A proline, set just after a glycine at the start of a helix, was the landmark of this site. It belonged to the target, an antitoxin Xre/MbcA/ParS-like toxin-binding domain-containing protein from Microbacterium, and facing it was a minibinder of 94 residues. All the structures and binding changes here came from computation, and none was measured.

The target sequence, possibly a single domain of the protein: MAPSRQADLVRHLTSVLGPTLVSTLAGSKDTHAAIAWGTEDGPHADADAIRRLECAEAAWRKVSDAEGPDVARLWFIGANPWLADSTAVTAIREGRFDEVAGAAQALVDGSFSG

The starting binder: SEEALLMMAIHLETAQMRSKGGLSKSQRESFPDFLDEMVEVLNEMKKAGDPSIEPETADEMMKLAKELRAAVKNGENFADLLEKLKNKFDKVLN

Folding the sequences together gives this model.
Amino acid sequence: MAPSRQADLVRHLTSVLGPTLVSTLAGSKDTHAAIAWGTEDGPHADADAIRRLECAEAAWRKVSDAEGPDVARLWFIGANPWLADSTAVTAIREGRFDEVAGAAQALVDGSFSG
Amino acid sequence: SEEALLMMAIHLETAQMRSKGGLSKSQRESFPDFLDEMVEVLNEMKKAGDPSIEPETADEMMKLAKELRAAVKNGENFADLLEKLKNKFDKVLN
């Protein structure tokens, strides 16, 4: 991924989710990794980290568009029955991207009907 | 465990992002309970000799969590205490 695209992705996610959550979503135990990735001369995130963050971005947009940013932040860290009671954070770290997309869609569908 | 520390750090961070506009009534009610659970978890980790955290550091974090709980319940400014506690988690996790 081009460095400016990585920096834009990471800076956006960090601004809405916070650097600890973004670093964790990407699979890092360094809670400052997101800050480093958000700089143009910083380290490059690996392909798995980028895939995780792209999944998180798509889920963020879906949930926050439907319910607002505060609900979307809490959605990432709560146990989710659509994810076998895993959190979205855990599922994303494990590469369960289709499940996460489905869980985000289920929330959107449920908010419309309920 | 290391996962428990990480999830607690994320919860603190989420509270920091909300606290820019202050805590809602619901959050003021529930955040002290989260801090009580944090103290319980840290104490159990210390008693179990969990290698994720040194006992002295767990004691410092429990003290900060109790101070933060009091500040939240008393309607005091808590942003500095929240940041100090979050920084302790960051140090332990990194």

The binder made most of its contacts through its first helix. Its Glu13 sat at the start of the target's Pro19 helix, with Leu6 and Ile10 against target Thr24 and His11 against target Ile77. Binder Met17 lay beside target Gly18, while binder Glu2 and Arg18 formed salt bridges with target Lys29 and Asp70. The binder's fourth helix and tail reached target Thr20 and Thr31.

Round 1 combined two binder replacements, H11Y and D90T. His11 had rested on target Ile77, and Asp90 had only grazed target Thr20 and Thr31. The pair left the predicted interaction essentially undisturbed, and the starting binder remained the working design. Tyr11 reached target Leu74 as well as Ile77, while binder Lys86 lost its hydrogen bond to target Thr20, so small effects may have cancelled.

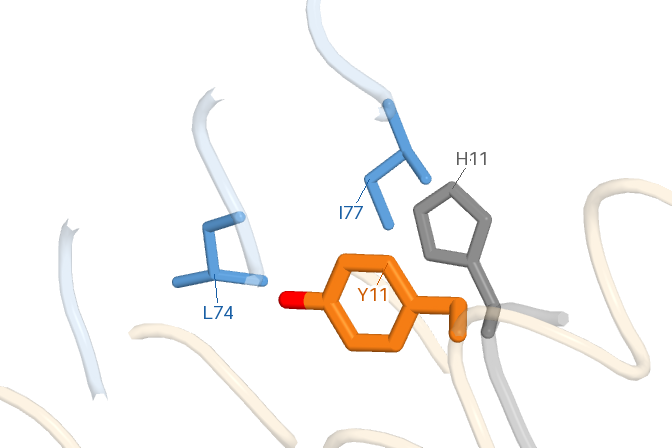
H11Y beside target Leu74 and Ile77, with the old side chain gray, the new one orange and the target's residues blue. Here and below, any dashes link polar atoms that lie close in one sampled model; some don't hold up in repeat predictions, and the text doesn't count them.

Round 2 made M17W, where the methionine had lain across target Val16, Leu17, Gly18 and Arg73. When this replacement was made, predicted binding went down. Tryptophan picked up target Ser15 but let go of Val16 and Leu17, probably because its fused rings were too bulky to settle against that helix end.

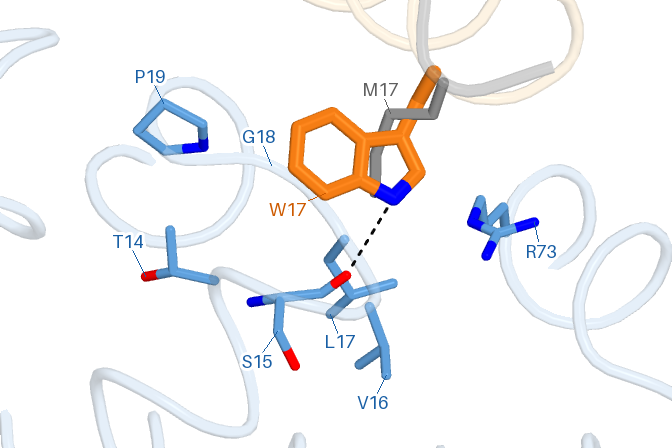
M17W with the target stretch from Thr14 to Pro19, and Arg73.

Round 3 paired H11M with D90E, changing the histidine on target Ile77 and the aspartate near target Thr20 and Thr31. Computed binding with this pair worsened. Met11 only brushed Ile77, and Glu90 found no lasting partner. Binder Met17 also lost target Arg73, and binder Lys86 its hydrogen bond. A ring may cover Ile77 better than a flexible chain does, though neither replacement was tested alone.

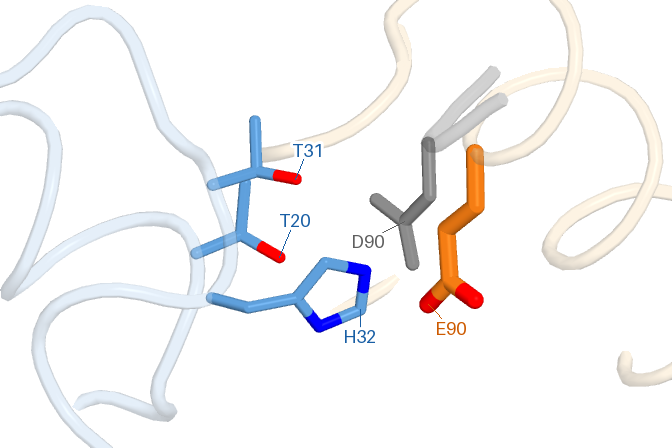
D90E near target Thr20, Thr31 and His32.

Round 4 tried E13L. Glu13 had nestled against target Gly18, Pro19 and Thr20, hydrogen bonding to the backbone of Thr20 and Leu21 and to the Thr20 hydroxyl. Under this variant, the modelled interaction was strongly disfavoured, and the binder could not be placed reliably. The first turn of a helix exposes backbone NH groups and carries a partial positive charge. A carboxylate complements both, and leucine presumably failed because it could not supply that cap.

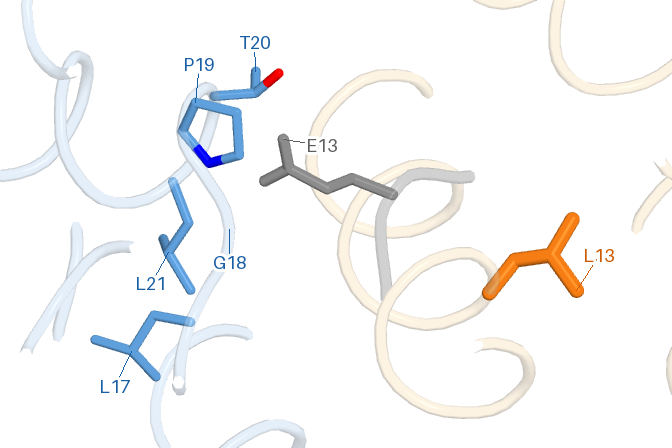
E13L, laid onto the earlier design's pose, with target Leu17 through Leu21.

Round 5 brought together E2M, I10S and N94T. Glu2 had paired with target Lys29, Ile10 had covered target Thr20, Leu21 and Thr24, and Asn94 had hydrogen bonded to target Thr31. With these installed, the design was predicted to be a far inferior binder, with no trustworthy bound arrangement. Putting a small polar serine on a largely nonpolar patch was a plausible cause, but the other replacements could have contributed.

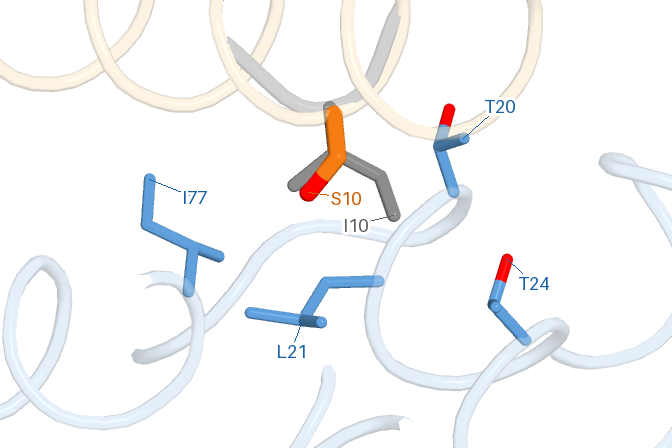
I10S, superimposed on the earlier design's pose, with target Thr20, Leu21, Thr24 and Ile77.

Round 6 made H11K, T57V and K86I. His11 had touched target Ile77 and Lys86 had bonded to target Thr20, while Thr57, in the binder's third helix, had no regular target contact. Owing to this set, the predicted interaction was undermined. Lys11 scarcely met Ile77, and neither Val57 nor Ile86 engaged the target. Binder Asp90 gained a hydrogen bond to target His32, but binder Glu13 lost its hold on target Gly18, Pro19 and the Leu21 backbone, suggesting that the cap had loosened.

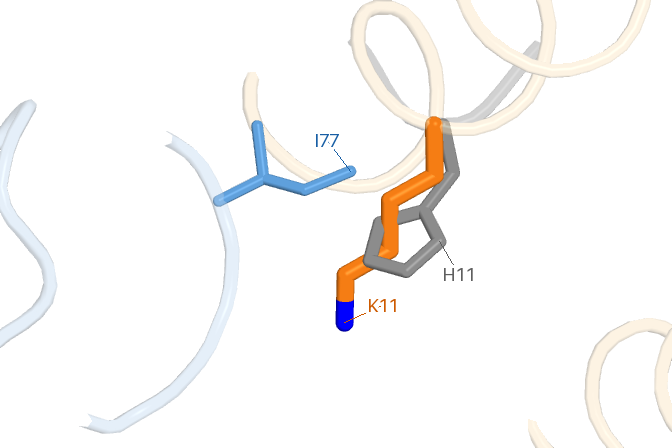
H11K next to target Ile77.

Round 7 changed two neighbours through M17F and R18Q. Met17 had spanned target Val16 to Gly18 and Arg73, and Arg18 had formed the salt bridge with target Asp70. When both were made, modelled binding went up, and this became the working design. Phe17 kept all of methionine's partners and added target Ser15, while Gln18 hydrogen bonded to the Asp70 backbone. A single flat ring seemed to fit where tryptophan had not, although the gain belonged to the pair.

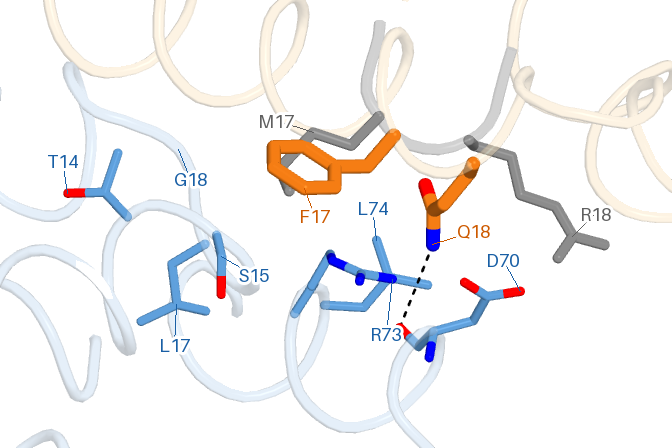
M17F and R18Q among target residues including Ser15, Gly18, Asp70 and Arg73.

Round 8 introduced E13W, Q18K and N94Y. Glu13 had capped the target helix, Gln18 had bonded to target Asp70, and Asn94 had held both backbone and side chain of target Thr31. Predicted binding with these replacements worsened sharply. No dependable complex emerged, which fitted loss of the cap without proving it responsible.

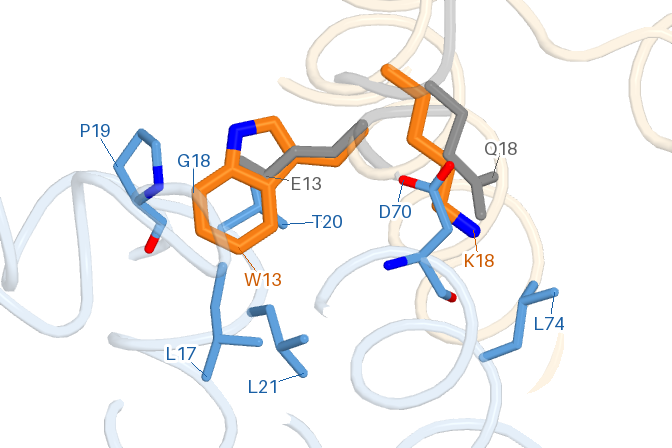
E13W and Q18K, laid onto the earlier design's pose, with target Leu17 through Leu21, Asp70 and Leu74.

Round 9 tested E13D and N94D, at the residues bonded to target Thr20 and Leu21 and to target Thr31, respectively. Under this variant, the computed interaction was heavily disfavoured, and the binder's position became uncertain. Aspartate keeps glutamate's charge but is one methylene shorter, so reach may have mattered too, though the new charge at binder position 94 clouded that reading.

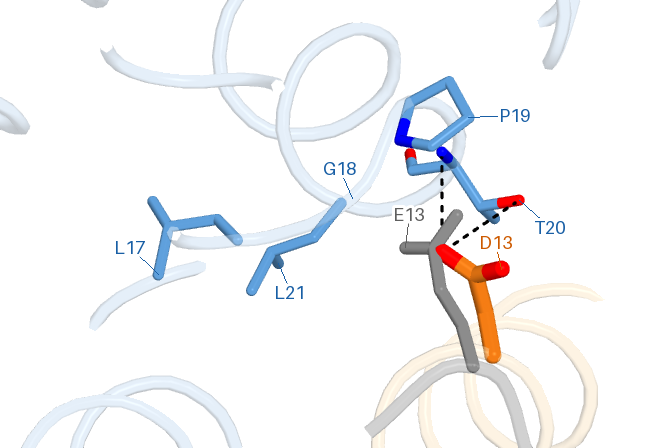
E13D beside target Leu17 through Leu21.

Round 10 applied E13L to the working design, whose Glu13 still bonded to target Thr20 and Leu21. With leucine installed, the design was expected to be a much poorer binder, and again no convincing placement appeared. Binder Phe17 and Gln18 evidently could not make up for the missing cap.

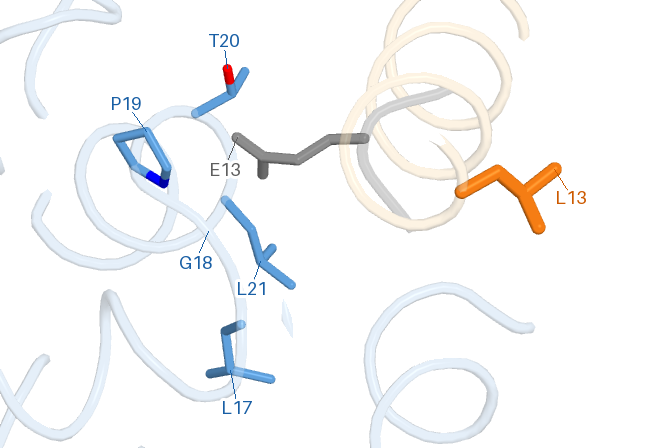
E13L, overlaid on the earlier design's pose, facing target Gly18, Pro19, Thr20 and Leu21.

Round 11 combined I10L, Q18S and D90G. Ile10 had by then been resting on target Leu21 and Thr24, Gln18 on target Asp70, and Asp90 only faintly on target Thr20, Thr31 and His32. As a result of these replacements, the modelled interaction was weakened. Leu10 traded Thr24 for target Thr20 and Ile77, Ser18 bonded to Asp70 without packing against it, and Gly90 made no sustained contact. Binder Thr14 gained target Leu74, and binder Lys86 lost its bond. This mixed exchange singled out no cause.

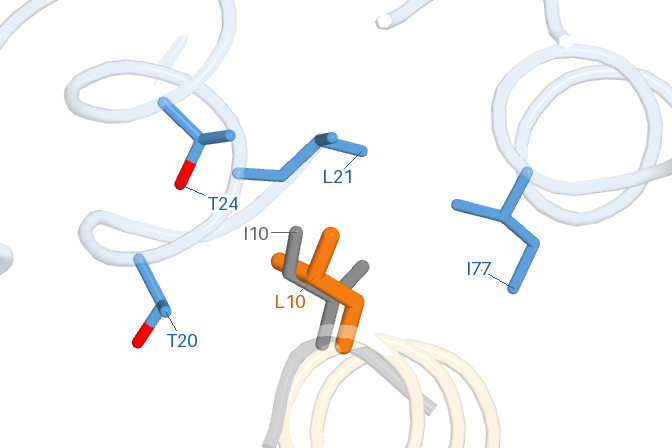
I10L among target Thr20, Leu21, Thr24 and Ile77.

Round 12 made M7W, at a first-helix methionine that had only skimmed target Ile77. Once it was made, predicted binding went up, and Trp7 joined the working design. The indole lay against target Thr87 and Val89, and binder Gln18 gained a hydrogen bond to target Arg73. Here a single replacement earned the credit, most likely because the large ring buried surface that methionine had left uncovered.

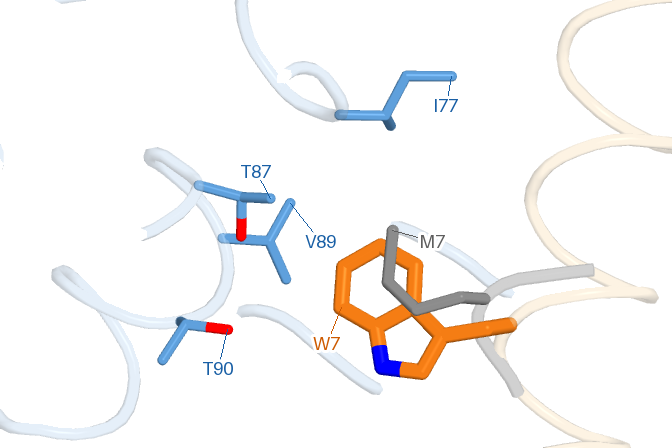
M7W with target Ile77, Thr87, Val89 and Thr90.

Round 13 tried E13I, at the glutamate lying against target Gly18, Pro19 and Thr20. Computed binding with isoleucine worsened greatly, leaving no credible complex. Like leucine, its side chain could accept no hydrogen bonds from the target backbone, which was the likely reason.

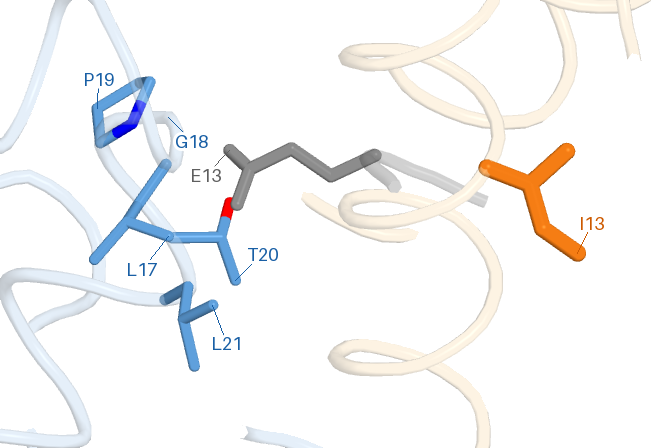
E13I, laid onto the earlier design's pose, beside target Leu17 through Leu21.

Round 14 paired W7V with E13N. Trp7 had covered target Thr87 and Val89, and Glu13 had capped target Thr20 and Leu21. Under this variant, the interaction was predicted to be strongly disfavoured, and the binding mode was unresolved. Asparagine is polar but short and neutral, and valine is much smaller than tryptophan, so both contacts may have suffered.

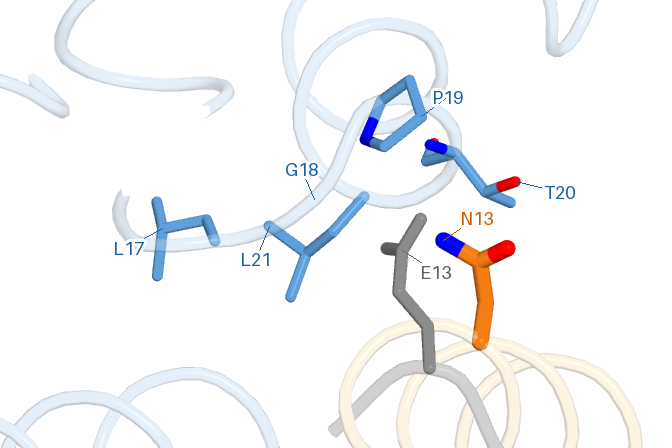
E13N near target Gly18, Pro19, Thr20 and Leu21.

Round 15 made E2R, N43D and K86F. Glu2 no longer had a consistent target partner, nor did Asn43 in the binder's second helix have one, while Lys86 had bonded to target Thr20. With these installed, the design was computed to be a superior binder, and all three were carried forward. Arg2 hydrogen bonded to the backbone of target Lys29, Asp43 stayed out of the interface, and Phe86 just brushed Thr20. Elsewhere, binder Glu3 formed a salt bridge with target Arg93, binder Ile10 regained Thr20, and binder Asp90 bonded to target His32. A subtle reseating may have explained the gain, which could not be assigned to any one replacement.

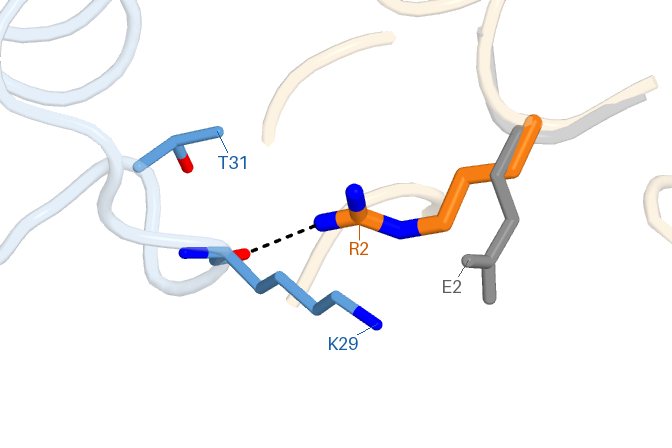
E2R with target Lys29 and Thr31.

Round 16 altered the binder's fourth helix through F86W, D90E and L93F. Phe86 and Leu93 had lightly touched target Thr20 and Thr31, respectively, and Asp90 had both bonded to and leaned on target His32. Because of these replacements, the predicted interaction was severely undermined. Trp86 and Phe93 made fuller contact and Glu90 kept the hydrogen bond, yet binder Trp7, Ile10 and Glu13 lost their packing against target Thr87, Thr20 and Pro19, respectively. The added bulk may have levered the first helix out of place.

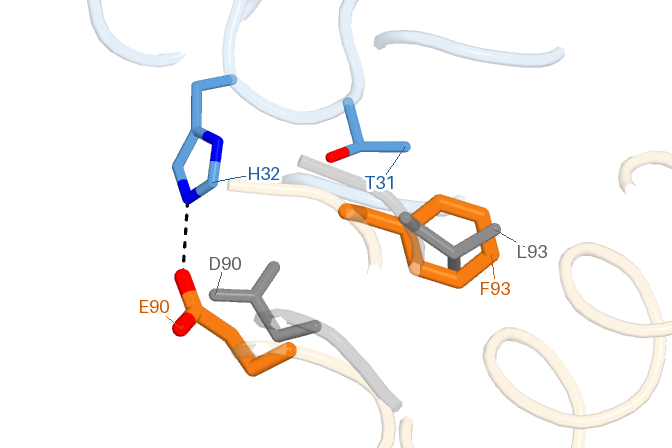
D90E and L93F beside target Thr31 and His32.

Round 17 combined I10V, E13I and D90M. Ile10 had covered target Thr20, Leu21 and Thr24, Glu13 had supplied the cap, and Asp90 had held target His32. When these were made, modelled binding fell steeply and no reliable complex remained. E13I had done as much alone, so little could be inferred about the other two.

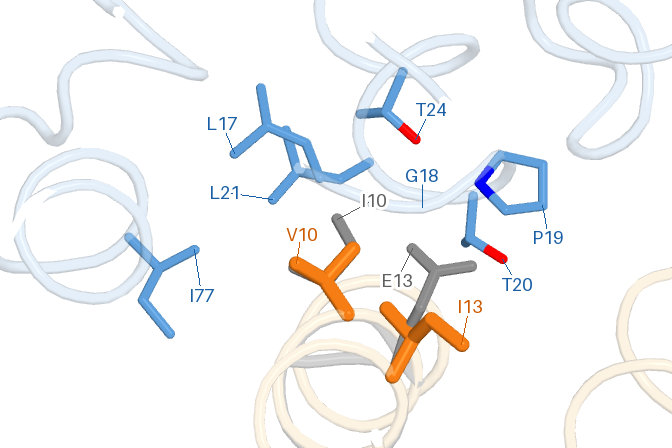
E13I and I10V, superimposed on the earlier design's pose, with target Leu17 through Leu21, Thr24 and Ile77.

The best design overall came from round 15. It carried E2R, M7W, M17F, R18Q, N43D and K86F, had a confidently modelled interface, and was predicted to bind far better than the starting binder.

Its sequence: SREALLWMAIHLETAQFQSKGGLSKSQRESFPDFLDEMVEVLDEMKKAGDPSIEPETADEMMKLAKELRAAVKNGENFADLLEKLFNKFDKVLN

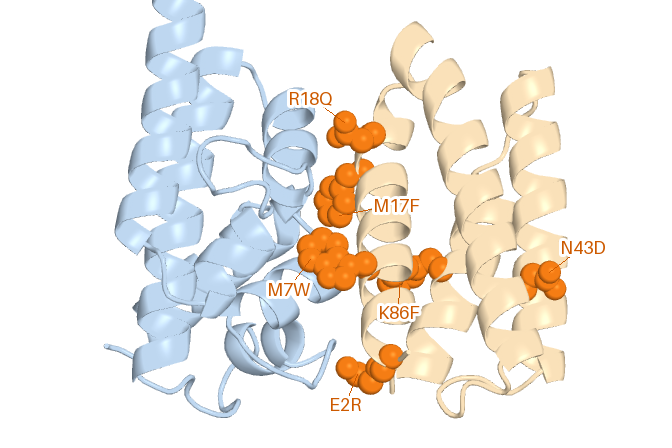
The whole final complex, with the target pale blue, the binder pale orange and the side chains that differ from the start as orange spheres.

Above all, the predictions favoured a glutamate at binder position 13, capping the target helix at Thr20 and Leu21. Around it they favoured nonpolar packing from the binder's first helix: tryptophan at 7 on target Thr87 and Val89, isoleucine at 10 on target Thr20, Leu21 and Thr24, a ring at 11 on target Ile77, and phenylalanine at 17 between target Ser15 and Arg73. At the edges, the preferred design used polar side chains, with Arg2, Glu3, Gln18, Asp90 and Asn94 meeting target Lys29, Arg93, Asp70, His32 and Thr31, respectively. Of these preferences, only Glu13 and Trp7 were established by single replacements.

The predictions went against every substitute tried for binder Glu13, including aspartate and asparagine in combination with other changes. They also went against tryptophan at binder position 17 and, on the weaker evidence of combined replacements, against serine or leucine at 10, flexible chains at 11, and enlarging several fourth-helix side chains at once.